# A nanobody against a Eubacteriales DNA-packaging protein

The target, a DNA-packaging protein from Eubacteriales or possibly one domain of it: MSQVEDIRRALRISNDSLDDEIRDTIDAAVLDLRTAGAGRGDVDALTRMAVKLYARWQFDYRGKGEQYRQAYESLKAALSLCPEYREDDGDG

The starting nanobody: EVQLVESGGGLVQAGGSLRLFCAASGFSVGNAMMAWLRQAPGKRREWVALITADGDTAYADSVKDRFTISRDNAKNTVSLQMNSLKPEDTAIYFCARIQLPQPLLWGQGTQVTVSS

The two are predicted to dock like this:
Amino acid sequence: MSQVEDIRRALRISNDSLDDEIRDTIDAAVLDLRTAGAGRGDVDALTRMAVKLYARWQFDYRGKGEQYRQAYESLKAALSLCPEYREDDGDG
Amino acid sequence: EVQLVESGGGLVQAGGSLRLFCAASGFSVGNAMMAWLRQAPGKRREWVALITADGDTAYADSVKDRFTISRDNAKNTVSLQMNSLKPEDTAIYFCARIQLPQPLLWGQGTQVTVSS
Repeated sequence: MSQVEDIRRALRISNDSLDDEIRDTIDAAVLDLRTAGAGRGDVDALTRMAVKLYARWQFDYRGKGEQYRQAYESLKAALSLCPEYREDDGDG
Repeated sequence: EVQLVESGGGLVQAGGSLRLFCAASGFSVGNAMMAWLRQAPGKRREWVALITADGDTAYADSVKDRFTISRDNAKNTVSLQMNSLKPEDTAIYFCARIQLPQPLLWGQGTQVTVSS
């Protein structure tokens, strides 16, 4: 399943009419994670979870966008401390 | 006071199973992002498993399909079922709550030792 499809399902969107916006959102999340020092690894389950939280934040999923923002920021911070996700700074 | 206490560790033969428990106090595990991490002797801490407040889960590749994170809101606990254990799973296992702006909160850990 593609990451666009994963995020579409996480947002409970039943068709592909928003896939371009979803792809842009995924790209923005990936860039934000790399900027925070959490983007070294290949896309994996933890990174995909962070992107899902980011997307739910951006789309204000069920009116709970602020909760998803807090969860995303918390996970991003935790990932930036994990050595396997850091690019140039292996010490946390 | 907010606290996490891990338990359930021990000595187990390779191929065996263990279930770890994390008891939380001072907050509800059902409203938090919770994780298990581990640190093997001489190595850096690594992520093992994560569960979101919504119940979505994620696992490190090294434990995928062998470990299962779950949450029991009635007992305010998070658990980690570990199957098909290998010697490389030997580590101190920590339960953690992930919540900005707070630093990562974790307990003292529980030792898991897997013998060949």

The site is mostly helical. Binder CDR2 meets target A45, L46, M49, R56 and Y68, while M33 in CDR1 rests on target A71 and L75. CDR3 lies along target E73, S74, A77 and A78, and the framework reaches target P83 to Y85.

Every structure and effect described here comes from a computer prediction, and none is measured. Numbering runs sequentially along each chain, without an antibody scheme. Swaps are always in the binder, and each design is compared with the parent, the best design so far.

## CDR2 and position 100 in CDR3

Benchmarked against the starting parent, the design with D56P and L100I ranks lower for predicted binding. Binder D56 packs on target M49 and forms a salt bridge with target R56, which proline cannot do. Binder L100 lies on target E73, S74 and A77, with a backbone hydrogen bond to S74. The variant has no reliable placement, so its new contacts are unknown.

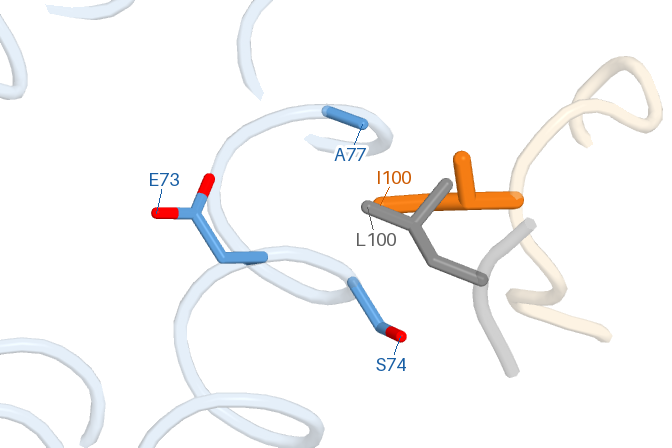
L100I beside target E73, S74 and A77, with the old side chain gray, the new one orange and target residues blue. The close-ups each come from a single predicted structure, whose polar contacts are dashed; the description keeps to bonds found in a majority of the models.

The predicted verdict on M33I, D56Q and L100N is reduced binding. Isoleucine is branched and shorter than the methionine covering target A71 and L75, glutamine has no charge to pair with target R56, and asparagine makes position 100 polar. Any of these could matter, and the model again cannot place the binder with confidence.

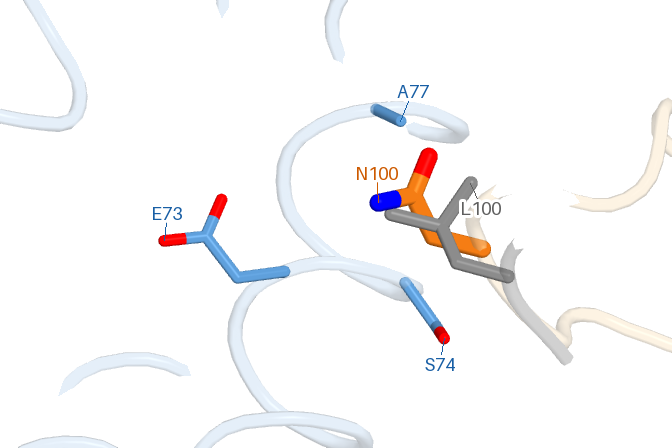
L100N beside target E73, S74 and A77.

If L50D, T52S and D54Q are applied, binding is expected to fall sharply. Binder L50 packs on target L46 and binder T52 on target M49, while binder D54 pairs with target R56 and hydrogen-bonds to target Y68. No dependable pose emerges, but the swaps plausibly put charge on a nonpolar patch while removing it where it has a partner.

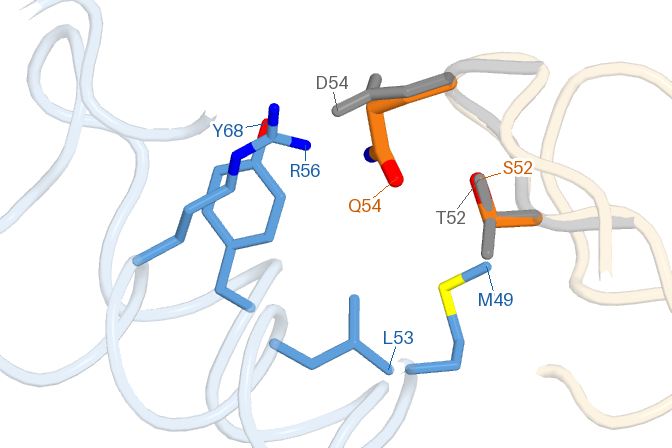
D54Q and T52S, laid onto the parent's pose, with target M49, L53, R56 and Y68.

With Y59F and L100R installed, the design is predicted to be a far superior binder, and it becomes the parent. Binder F59, like the tyrosine, only grazes target A45. Arginine keeps the leucine's contacts, although it brings positive charge near target R69. Binder I98 gains packing on target L75, and binder P103 on target A77 and A78. A better-seated CDR3 may explain the gain, but neither swap can take the credit alone.

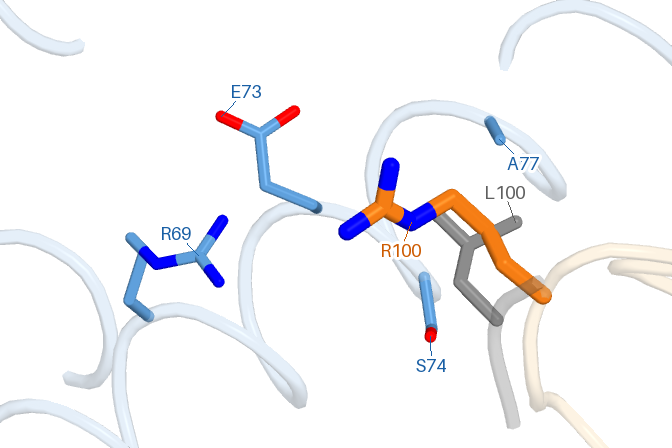
L100R with target R69, E73, S74 and A77.

## CDR3 along the target helix

Given R100L and P103A, the binder is predicted to bind about as well as the parent, which stays. Leucine keeps target E73 and S74, including the backbone hydrogen bond, but loses A77. Binder A103 touches target A77 without A78, and binder W47 leaves target A45. Arginine at 100 therefore seems dispensable.

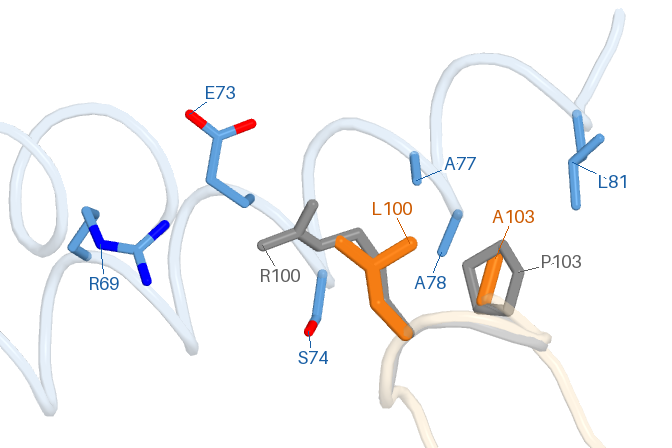
R100L and P103A with target R69, E73, S74, A77, A78 and L81.

When T57L and I98T are introduced, modelled binding is greatly weakened. Binder T57 hardly reaches target M49, whereas binder I98 packs on target S74, L75 and A78. Threonine would bring a hydroxyl to that largely nonpolar surface. This is a plausible cost, though the pose is too uncertain to confirm it.

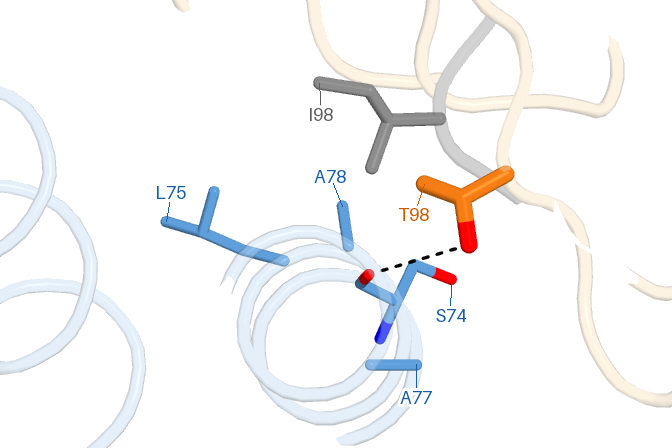
I98T with target S74, L75, A77 and A78.

Against the parent, the design with P103N and L104Y ranks far lower for predicted binding. Binder N103 keeps target A77 and trades A78 for L81. Binder Y104 packs on target A78, as leucine does, and adds a hydrogen bond to its backbone. Meanwhile, binder I98 loses target L75 and binder W47 loses target A45, so the new bond may come at the expense of packing elsewhere.

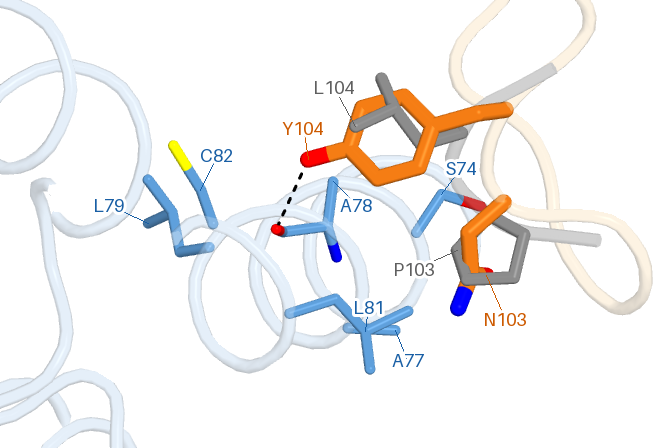
P103N and L104Y with target S74, A77, A78, L79, L81 and C82.

For D54E, R100S and P103A, the computed verdict is greatly reduced binding. Binder E54 keeps target Y68 and makes a salt bridge to target R56 that D54 lacks in this parent. Binder A103 retains proline's contacts, and binder R44 gains a salt bridge to target D89. Serine at 100, however, holds only target S74, giving up E73 and A77. That lost coverage may outweigh the added charge pairs.

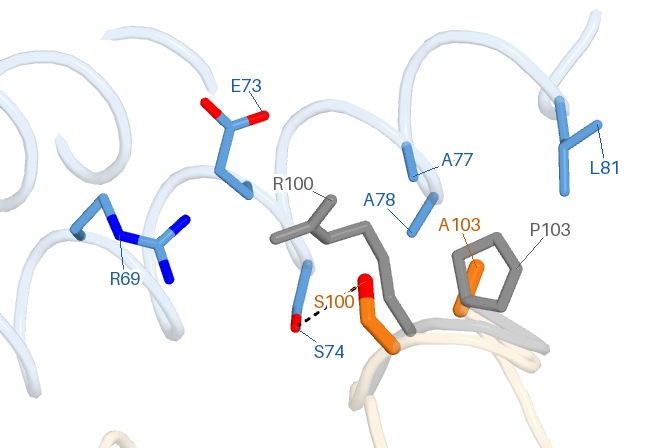
R100S and P103A with target R69, E73, S74, A77, A78 and L81.

## The three CDRs around the site

If S28T, G30S and R100L are applied, predicted binding drops steeply. Neither CDR1 position has a steady target contact before or after, and leucine keeps arginine's packing. Yet binder P103 loses target A77 and A78, and binder L104 loses A78 too. Since leucine at 100 is tolerated earlier, an indirect effect of CDR1 shape is possible.

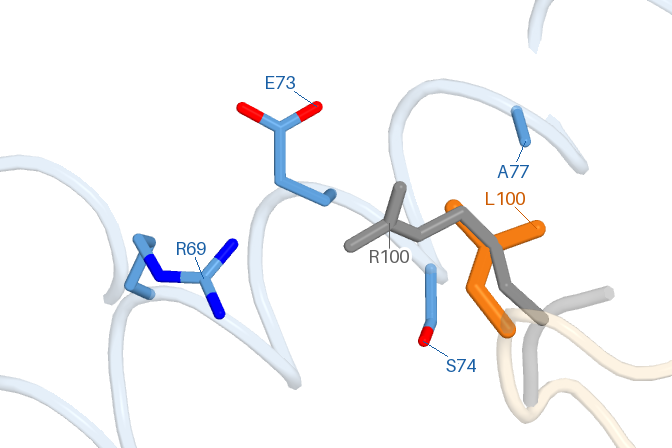
R100L with target R69, E73, S74 and A77.

With L50T, I98H and R100K installed, the design is expected to be a far inferior binder. Lysine preserves the charge at 100, but the other swaps put polar groups where binder L50 covers target L46 and M49 and binder I98 covers target L75. Losing both nonpolar contacts could explain the result, although no convincing pose is available.

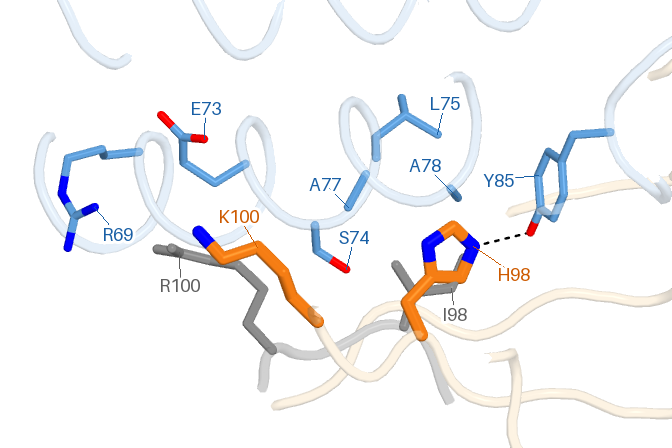
R100K and I98H with target R69, E73, S74, L75, A77, A78 and Y85.

If the binder is given A58M and Q99N, it is predicted to bind far worse. Binder A58 sits against target A45, while binder Q99 merely brushes target S74. Methionine may be too large for alanine's space, but without a settled pose, crowding remains a guess.

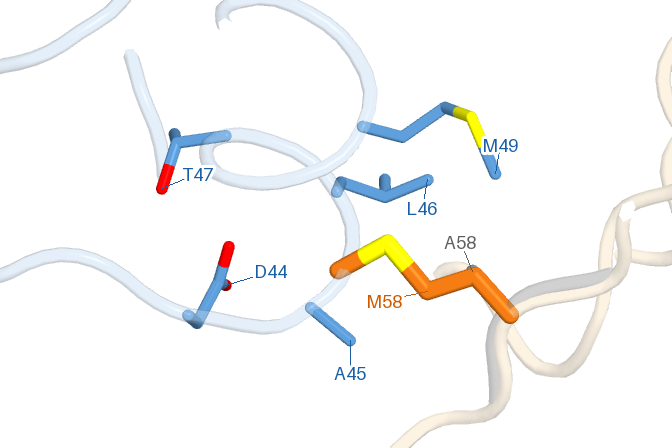
A58M, laid onto the parent's pose, with target D44, A45, L46, T47 and M49.

When D56Q and T57V are introduced, computed binding is much weakened. Glutamine removes the charge that pairs with target R56, and valine replaces a threonine that scarcely meets target M49. The complex is again uncertain. The lost salt bridge is the more obvious suspect, though position 57 could affect loop shape.

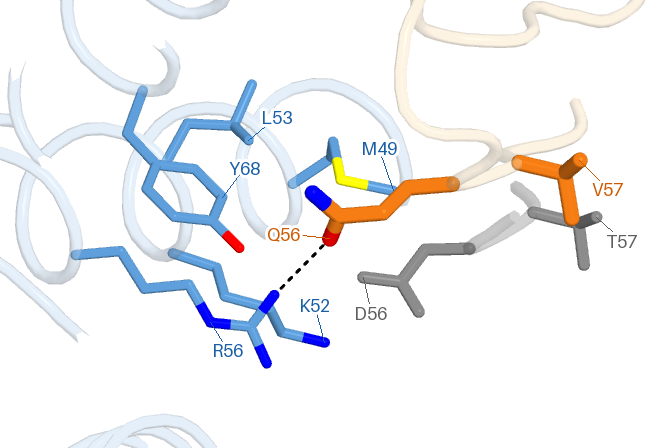
D56Q and T57V with target M49, K52, L53, R56 and Y68.

Benchmarked against the parent, the design with T52V and R100F ranks much lower for predicted binding. Valine still packs on target M49, and phenylalanine keeps arginine's packing and backbone hydrogen bond. The direct contacts therefore explain little. The losses lie elsewhere, as binder I98 leaves target L75 and binder P103 leaves target A77 and A78, which suggests that CDR3 sits less well.

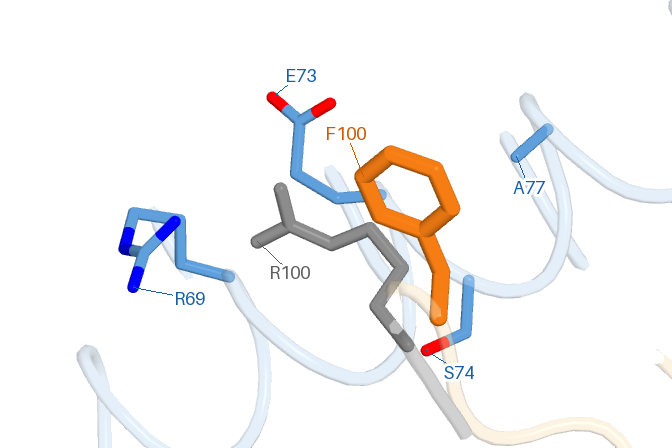
R100F with target R69, E73, S74 and A77.

The predicted verdict on T57F, R100P and P103E is severely reduced binding, with no trustworthy pose. Proline has no backbone NH and restricts the chain, so it could disturb the hydrogen bond to target S74. Glutamate brings charge to where binder P103 packs on target A77 and A78, and phenylalanine adds bulk near target M49.

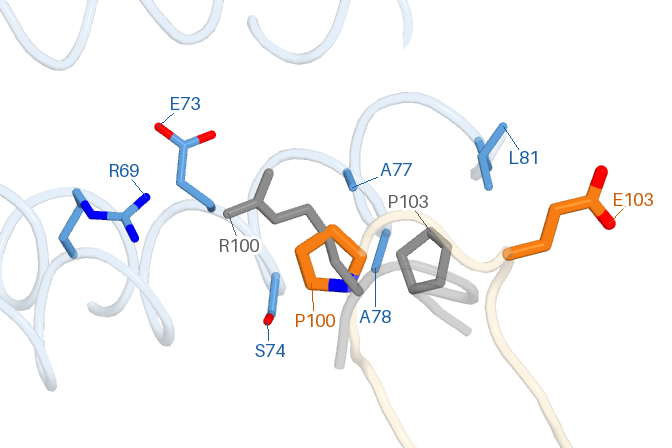
R100P and P103E with target R69, E73, S74, A77, A78 and L81.

## CDR3, CDR2 and the framework edge

If I98V, R100L and L104K are applied, binding is predicted to go up, and this design becomes the parent. Binder V98 keeps target L75 and exchanges S74 and A78 for Y85. Binder L100 retains arginine's packing without the like charge near target R69, and position 104 moves from target A78 to C82.

The framework also shifts. Binder L37 now packs on target E84 and Y85, and binder R45 on E84. In exchange, binder R44, A58 and P103 lose packing on target P83, A45 and A77, respectively. The swaps may help jointly by reseating the nanobody.

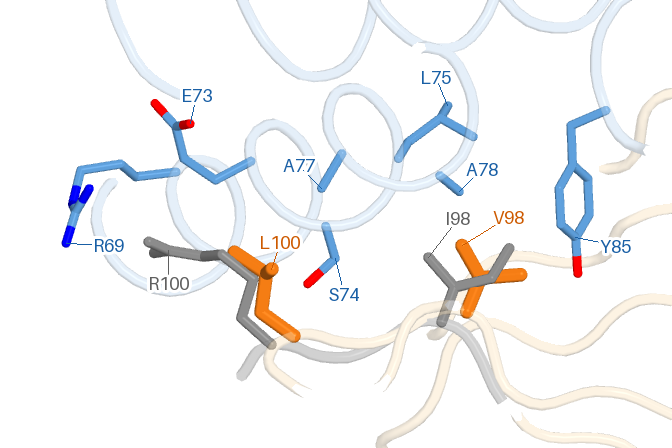
R100L and I98V with target R69, E73, S74, L75, A77, A78 and Y85.

With D56E and K104L installed, the design is predicted to be a roughly equivalent binder, so the parent stays. The longer glutamate forms salt bridges with target K52 and R56 but gives up packing on M49. Binder L104 returns to target A78, and the framework contacts of L37 and R45 disappear. Binder L50, A58 and V98 gain target L75, A45 and S74, respectively, so these exchanges may cancel.

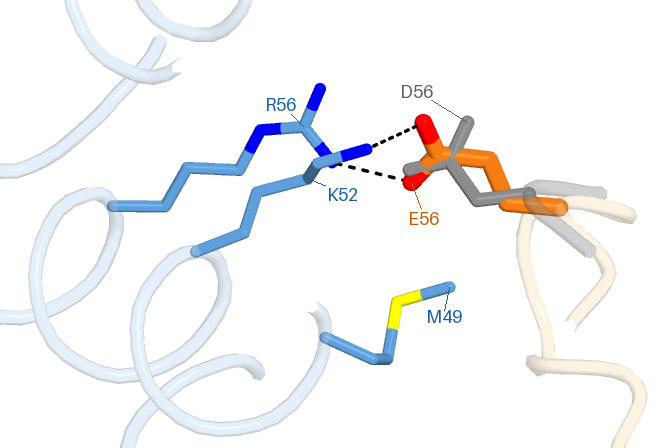
D56E with target M49, K52 and R56.

If the binder is given L50I, A58M and V98H, it is expected to bind far worse. Isoleucine changes the shape presented to target L46 and M49, methionine adds bulk near target A45, and histidine puts a polar ring where valine meets target L75 and Y85. With no clear pose, these costs cannot be separated.

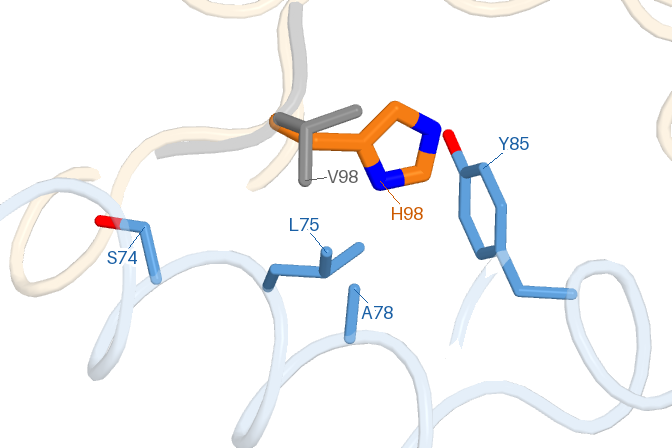
V98H, laid onto the parent's pose, with target S74, L75, A78 and Y85.

## The whole interface

The best design overall carries Y59F, I98V and L104K, with position 100 back at its original leucine. It is predicted to bind far better than the start, and its modelled interface is moderately confident.

Its sequence: EVQLVESGGGLVQAGGSLRLFCAASGFSVGNAMMAWLRQAPGKRREWVALITADGDTAFADSVKDRFTISRDNAKNTVSLQMNSLKPEDTAIYFCARVQLPQPKLWGQGTQVTVSS

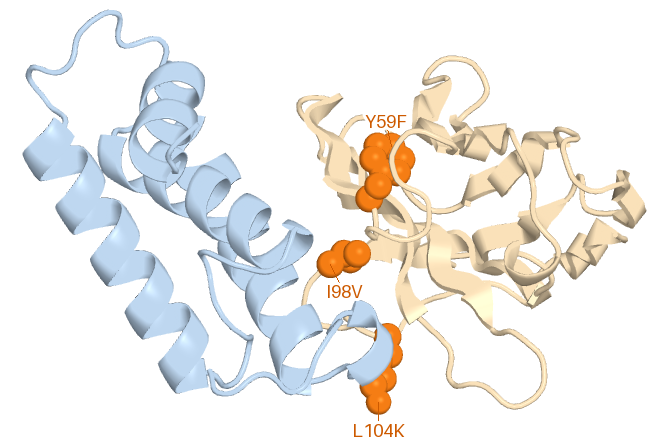
The final complex, with the target pale blue, the binder pale orange and side chains that differ from the start as orange spheres.

The predictions favor nonpolar packing beside an acidic CDR2. Binder M33, W47 and L50 cover target A71, L75, L46, M49 and Y85, with T52 also on M49. Binder D54 faces target R56 and Y68, and position 56 appears to need an acid, D or E, for target R56. The favored designs keep a small A58 and carry F59, whose contribution the contacts do not explain.

In CDR3, the predictions favor I or V at 98 against target L75, and L or R at 100 along target E73 to A77, with the backbone hydrogen bond to S74 intact. P or A at 103 and L or K at 104 suit the stretch from target A77 to C82.

The features to avoid are polar residues at 50 and 98, a neutral residue at 56, bulk at 58, and short polar residues, proline or phenylalanine at 100. These cautions are inferences, because every design changes several positions together. Extra hydrogen bonds or salt bridges do not ensure better predicted binding when packing is lost elsewhere.